User: What is the target?

Advisor: It is a VapC family toxin from a type II toxin-antitoxin system of Mucilaginibacter, and the sequence may cover just one domain. The binder is a nanobody.

User: Here are the sequences, each numbered sequentially along its chain, with no antibody numbering scheme.

Target: MQLLIDTQAILWFQASDDRLSKTAKQLIEDPANQCYISMASLWEMAIKVALKKLDIEIGYENFYSYLIGKQFEILDITPYHLSKLTSMPHHHGDPFDRLIISQAISENLTIISADQHFKAYPASVVW

Starting nanobody: QVQLQESGGGLVQAGGSLRLSCTASGRTIGLNEMGWFRQAPGKEREFVATVYFMSRNPDYADSVKGRFTISRDNAKNTVYLQMNSLKPEDTAVYYCAASNRFLVLGIEDFQYWGQGTQVTVSS

The predicted pose of the binder on its target:
């Protein structure tokens, strides 16, 4: 499967947090699956760290190295993704989530997220 | 959905203390941030305190720093607001709020709200 992991899910995965569902953990750990992390997720993490509202114990720079070491792909934001974003319905107002969803639709990726708001969009969501 | 239930409001003399609690129920797994807002008569709802579940650094409005303490019991999906050294200016309806957004910058980022609990501080 081609998986796009949302911001909170990847933080729970790195921390071995029990809030990550068993299904999500099994899908991420399955070597037959390719996992992607959006640049939008890295951006909103950086904002939250800069505001001192998120404390990543290993540090932000080491978190990037962790992702590369797990062979996760960083999904860049392209004009194609932004074009899709401009035509999407406004089911909720979170600009980072809407960009992640537009990337998943554009790239035909399955989103790993606990957020039920994602199910309002024409994207595959698992938890 | 998520439902929020506040408790602990009431009448207290200036200089006194109250402890508010708010318990989340329903589909709580995706909640990332919980906190408190307040609304005095004739005023807009204003920020009091919030806490992100993975952070040790709660955020406070300047007007309550040093007097109020927010804490969270993740096992019970509950947040508490300990309000000390209360002033008449703290009189308001206090609302519990919760968000499933990873990044919360303001009041518009909160999707779930309680019914409110009245706090009245008399001289």
């Amino acid at each position: 499967m081609q998986l796009l992991i949302d911001t909170q899910a990847i933080l729970w995965f790195q921390a071995s947090d029990d809030r990550l569902s068993k299904t999500a953990k099994q899908l991420i750990e399955d070597p037959a699956n390719q996992c992607y992390i959006s640049m939008a997720s890295l951006w909103e993490m950086a904002i939250k760290v800069a505001l001192k509202k998120l404390d990543i114990e290993i540090g932000y720079e080491n978190f990037y190295s962790y992702l590369i070491g797990k062979q996760f792909e960083i999904l860049d934001i392209t004009p194609y993704h932004l074009s899709k974003l401009t035509s999407m319905p406004h089911h909720h107002g979170d600009p980072f989530d809407r960009l992640i969803i537009s990337q998943a639709i554009s790239e035909n990726l399955t989103i790993i997220s606990a957020d039920q708001h994602f199910k309002a969009y024409p994207a595959s969501v698992v938890w | 959905q998520v439902q929020l239930q506040e408790s602990g409001g009431g009448l207290v003399q200036a200089g006194g203390s109250l402890r508010l609690s708010c318990t989340a129920s329903g589909r709580t797994i995706g909640l990332n941030e919980m906190g408190w807002f307040r609304q005095a008569p004739g005023k807009e709802r204003e920020f009091v305190a919030t806490v992100y579940f993975m952070s040790r650094n709660p955020d406070y409005a300047d007007s309550v720093k040093g007097r109020f303490t927010i804490s969270r019991d993740n096992a019970k999906n509950t947040v508490y607001l300990q309000m000390n050294s209360l002033k008449p200016e703290d009189t308001a309806v206090y609302y519990c709020a919760a968000s499933n957004r990873f990044l919360v910058l303001g009041i518009e980022d909160f999707q779930y709200w309680g019914q409110g609990t009245q706090v009245t501080v008399s001289s």

Where is the site?

Advisor: It spans target helices carrying Gln8, Leu11, Trp12, Glu44, Met45, Ile47, Lys48 and Phe96, along with loops that include Lys52 to Asp55. All structures and binding effects here are computed, not measured in a laboratory.

User: In the nanobody's CDR3, what about phenylalanine 102 to tryptophan?

Advisor: Phe102 packs against target Thr7, Leu11, Glu44, Met45 and Lys48, with a backbone hydrogen bond to Lys48. The replacement brings a large predicted loss. No reliable pose emerges, perhaps because the double ring is too bulky for this pocket.

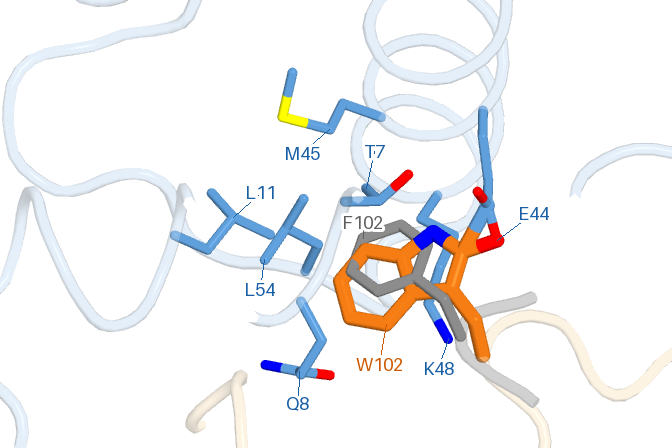
Phenylalanine 102 to tryptophan, with the old side chain gray, the new one orange, and target residues, including Leu11, Met45 and Lys48, blue. In every panel, a dashed line is a polar contact in that particular model; the description keeps to bonds found in a majority of the models.

User: And isoleucine 29 to tryptophan?

Advisor: Ile29, in CDR1, rests against target Arg19. Predicted affinity falls. The variant's placement is uncertain, so crowding is only a possible explanation.

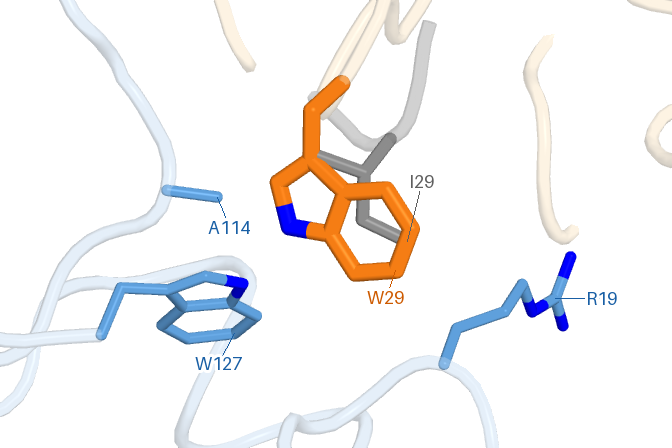
Isoleucine 29 to tryptophan, with target Arg19, Ala114 and Trp127.

User: What about leucine 31 to isoleucine with phenylalanine 53 to methionine?

Advisor: Leu31, in CDR1, has no consistent target contact, while Phe53, in CDR2, lies against target Trp12 and Arg19. The variant is a better predicted binder and becomes the incumbent.

Ile31 stays out of contact, and Met53 only grazes Arg19. Binder Asn32 trades packing on target Gln8 for a hydrogen bond to it, while binder Tyr52 loses its bond to Gln8 and packs on target Lys53. Binder Glu33 switches its salt bridge from target Lys48 to Lys53. This rearrangement may account for the gain, but neither replacement can be credited alone.

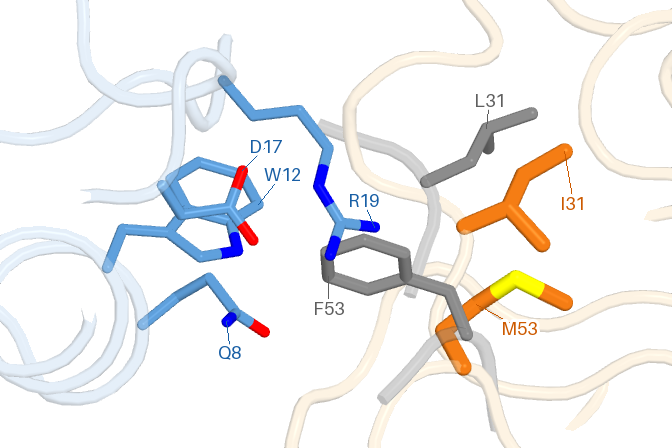
Leucine 31 to isoleucine and phenylalanine 53 to methionine, with target Gln8, Trp12 and Arg19.

User: How does serine 55 to glutamine fare?

Advisor: Ser55, in CDR2, packs on target Lys53 and Leu54 and hydrogen-bonds to Asp55 and the Lys52 backbone. Predicted affinity falls sharply. The modelled complex is unreliable; glutamine is probably too long to reproduce serine's close-range bonds.

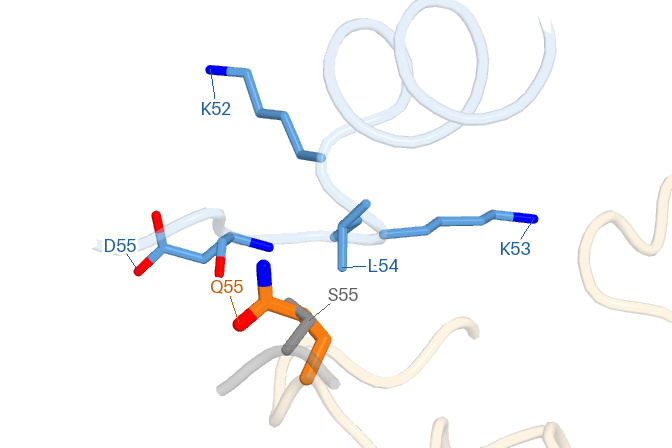
Serine 55 to glutamine, with target Lys52, Lys53, Leu54 and Asp55.

User: And glutamate 33 to tryptophan with serine 55 to glycine?

Advisor: Glu33, in CDR1, forms a salt bridge with target Lys53, and Ser55 holds the same loop. The pair gives a large predicted loss, with no dependable pose. Removing the charge, removing the hydroxyl or adding bulk could each contribute.

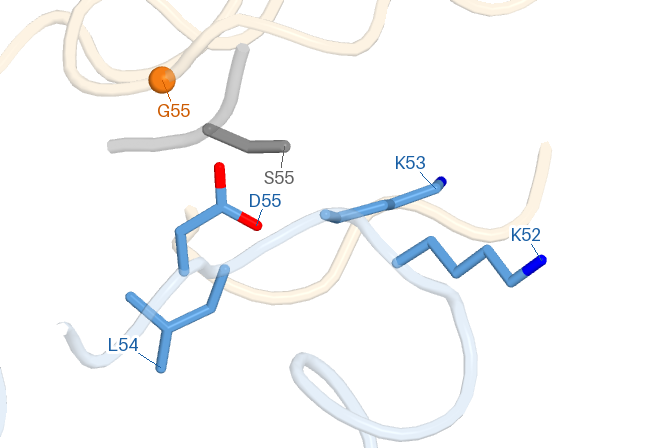
Serine 55 to glycine, with the variant laid onto the earlier design's pose beside target Lys52 to Asp55.

User: What does arginine 27 to histidine do?

Advisor: Arg27, in CDR1, leans on target Gln116. Predicted affinity rises, making this variant the incumbent. His27 touches the same residue, so the contacts leave the gain unexplained.

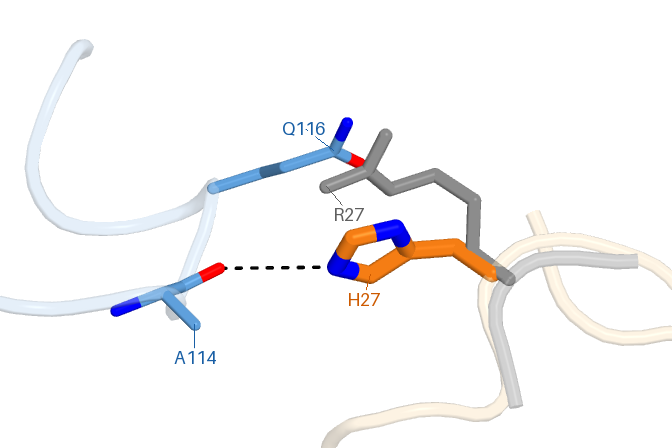
Arginine 27 to histidine, with target Ala114 and Gln116.

User: How about leucine 103 to glutamine?

Advisor: Leu103, in CDR3, nestles against target Glu44, Ile47, Lys48 and Phe96. The result is a much poorer predicted binder that finds no convincing position. A polar amide likely suits the greasy surface of Ile47 and Phe96 badly.

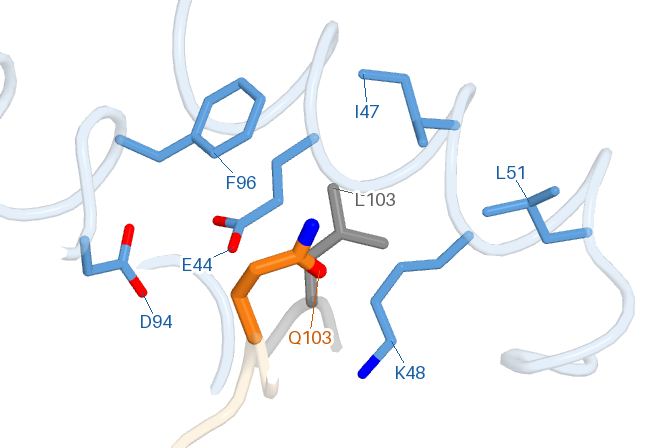
Leucine 103 to glutamine, with target Glu44, Ile47, Lys48 and Phe96.

User: And proline 58 to alanine?

Advisor: Pro58, in CDR2, makes no lasting contact with the target. There is a predicted gain, and the incumbent now carries Ala58. Alanine makes no steady contact either, but binder Asn57 gains a hydrogen bond to the target's Lys52 backbone. Removing proline's rigid ring may let the loop adjust.

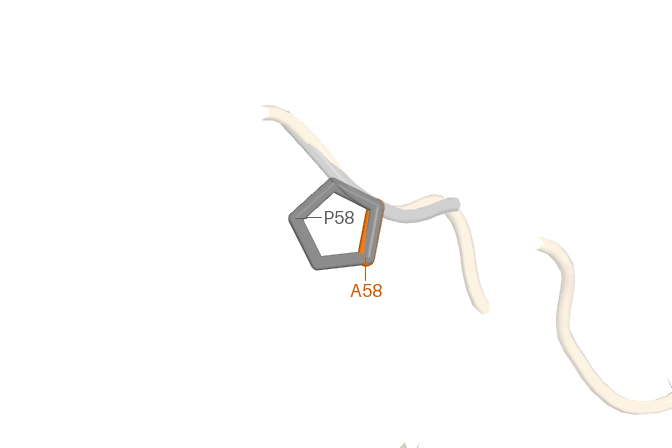
Proline 58 to alanine, with no target residue near enough to be drawn.

User: What about valine 104 to threonine?

Advisor: Val104, in CDR3, hydrogen-bonds through its backbone to target Lys53. This variant is a poorer predicted binder. Thr104 keeps the bond, while binder Ile29 loses its packing on target Trp12. Threonine is similar in shape but more polar, which might shift the loops; the contacts give no direct explanation.

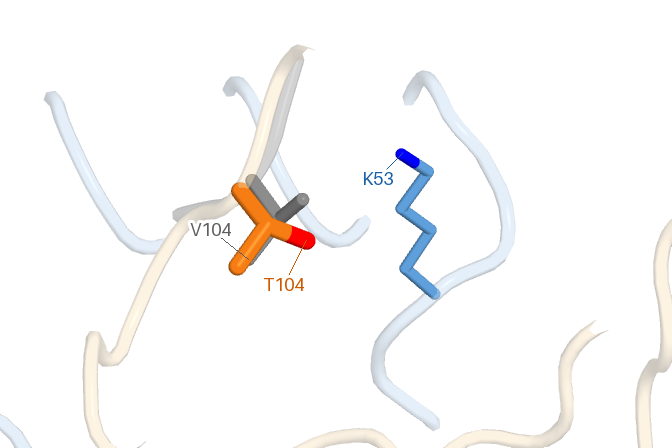
Valine 104 to threonine, with target Lys53.

User: And leucine 105 to alanine?

Advisor: Leu105, in CDR3, only brushes target Leu51. Predicted affinity drops steeply. Ala105 has no steady contact, and binder Val104 loses its backbone bond to target Lys53, suggesting that leucine helps hold CDR3 in shape.

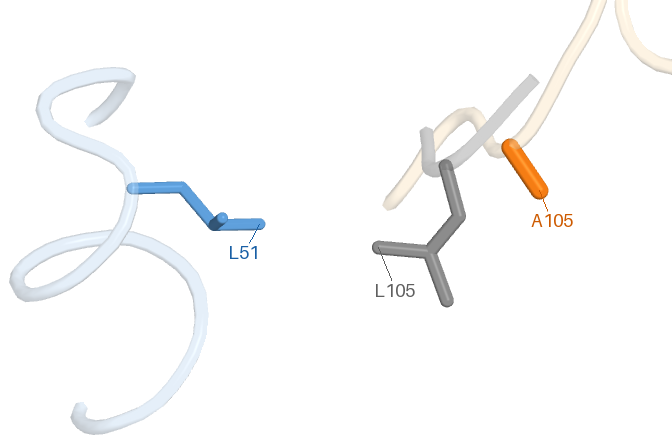
Leucine 105 to alanine, with target Leu51.

User: What about valine 104 to leucine with leucine 105 to isoleucine?

Advisor: Val104 supplies that bond to target Lys53, and Leu105 the light touch on Leu51. Together the replacements cause a large predicted loss.

Leu104 just skims Lys53, and Ile105 makes no regular contact. Binder Leu103 stops packing on target Lys48, and binder His27 loses a hydrogen bond to the target's Ala114 backbone. Both new residues are hydrophobic, so shape probably matters, though their effects cannot be separated.

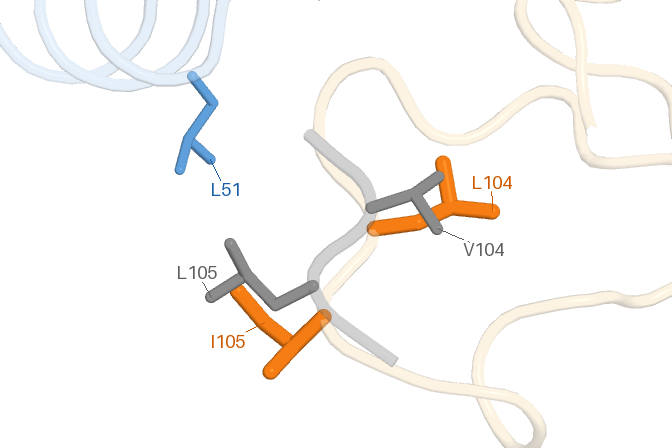
Valine 104 to leucine and leucine 105 to isoleucine, with target Leu51.

User: How does asparagine 100 to valine compare?

Advisor: In the incumbent, Asn100 of CDR3 lightly touches target Asp115 and His117. Predicted affinity is essentially unchanged, and the incumbent stays. Val100 grazes His117, binder Glu33 gains a salt bridge with target Lys53, and binder His27 loses its bond to target Ala114. These changes may offset each other.

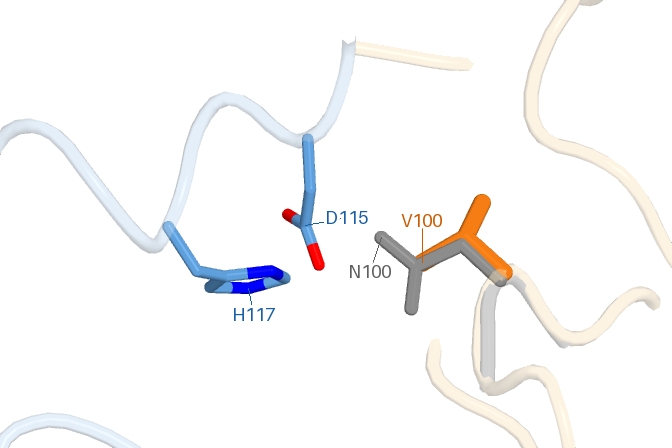
Asparagine 100 to valine, with target Asp115 and His117.

User: And leucine 103 to valine with valine 104 to leucine?

Advisor: Leu103 sits on target Ile47, Lys48 and Phe96, next to Val104's bond with target Lys53. The swap makes a far poorer predicted binder.

Val103 now forms the backbone bond to Lys53, and Leu104 has no stable contact. Binder Phe102 picks up target Ile47 but leaves Thr7, Leu11 and Glu44. CDR3 appears to slip, pulling the ring partly out of its pocket.

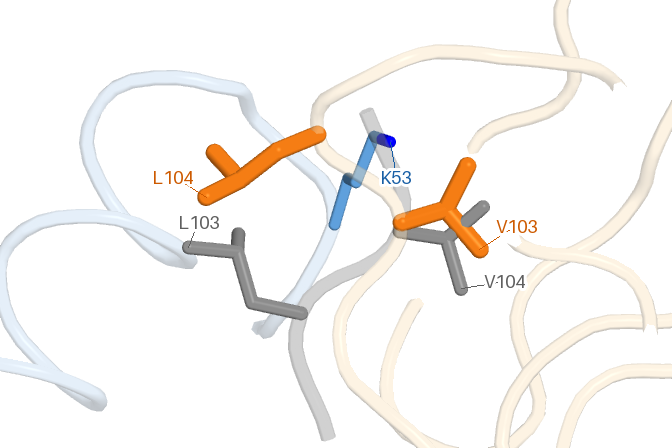
Leucine 103 to valine and valine 104 to leucine, with the old binder laid onto the new pose beside target Lys53.

User: What about phenylalanine 102 to glutamine?

Advisor: Phe102 contacts target Thr7, Gln8, Leu11, Glu44, Met45 and Lys48, and its backbone bonds to Lys48. The predicted loss is large, and no trustworthy pose forms. With tryptophan also disfavored, the pocket seems to need both phenylalanine's size and its nonpolar face.

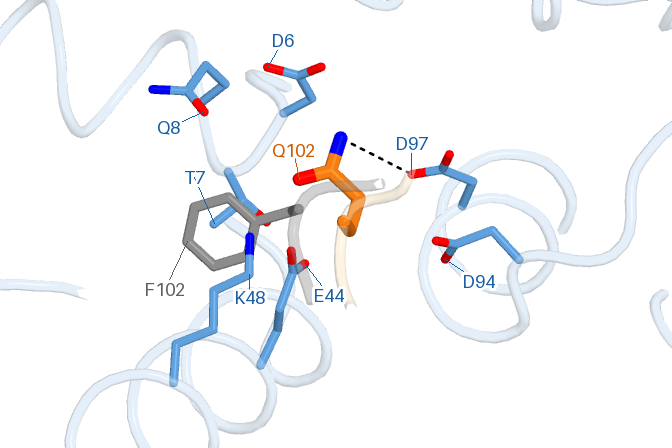
Phenylalanine 102 to glutamine, with target Thr7, Gln8, Glu44 and Lys48.

User: And glutamate 33 to tyrosine with tyrosine 52 to lysine?

Advisor: Glu33 barely reaches target Lys53 in the incumbent, while Tyr52, in CDR2, packs against it. Predicted affinity falls a long way, and the binding position becomes unclear. Losing a negative charge and adding a positive one beside the target's lysines could be unfavorable, but neither replacement is tested alone.

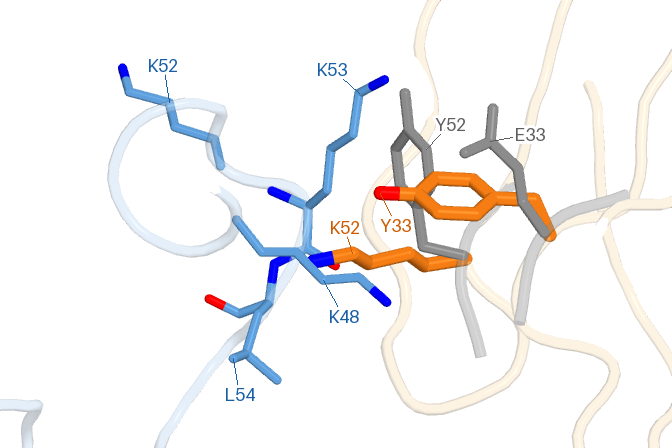
Glutamate 33 to tyrosine and tyrosine 52 to lysine, with the variant laid onto the earlier design's pose beside target Lys48, Lys52 and Lys53.

User: How about serine 55 to glutamate?

Advisor: Ser55 tucks against target Lys53 and Leu54 and hydrogen-bonds to Asp55. A large predicted loss follows. Glu55 holds no steady contact, and binder Met54 and Arg56 lose their backbone bonds to target Asp55. Charge repulsion may contribute, but neutral glutamine also fares badly, pointing to length as a shared problem.

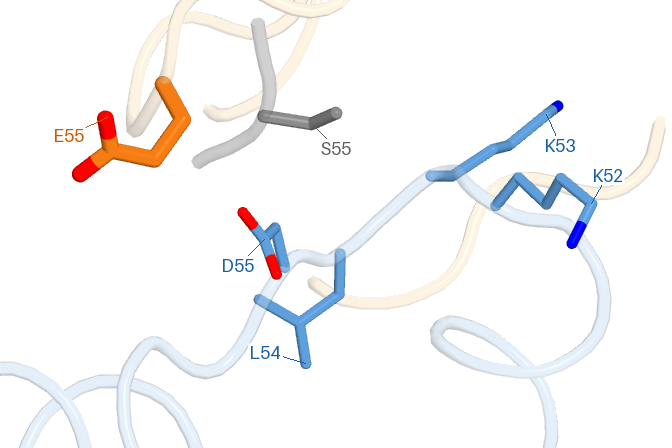
Serine 55 to glutamate, with target Lys52, Lys53, Leu54 and Asp55.

User: Which design is best overall?

Advisor: The incumbent carrying His27, Ile31, Met53 and Ala58. It is a far better predicted binder than the start, with moderate confidence in its modelled interface.

Final nanobody: QVQLQESGGGLVQAGGSLRLSCTASGHTIGINEMGWFRQAPGKEREFVATVYMMSRNADYADSVKGRFTISRDNAKNTVYLQMNSLKPEDTAVYYCAASNRFLVLGIEDFQYWGQGTQVTVSS

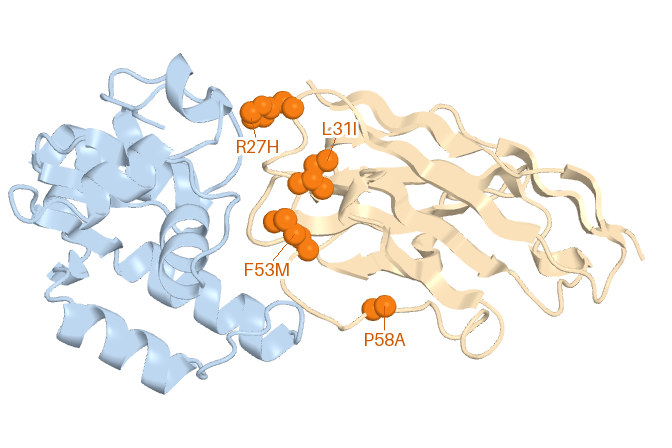
The final complex, with the target pale blue, the binder pale orange, and side chains that differ from the start as orange spheres.

User: What does this target want from a binder?

Advisor: The predictions favor a CDR3 with phenylalanine at 102, filling the pocket by target Leu11 and Met45, and leucine at 103, covering target Ile47 and Phe96. Binder Val104 and Leu105 appear to support that arrangement. In CDR2, they favor a small hydroxyl side chain at 55, within a stretch from Met54 to Asn57 that hydrogen-bonds to the target's Lys52 to Asp55 loop.

Around this core, they favor binder His27, Ala58, and Ile31 with Met53, while position 100 accepts asparagine or valine. They disfavor tryptophan at 29 or 102, polar replacements at 102 to 104, trimming Leu105, reshuffling CDR3's branched side chains, and long side chains at 55. Keeping binder Glu33 and Tyr52 near target Lys53 also looks prudent, although that evidence comes only from paired replacements.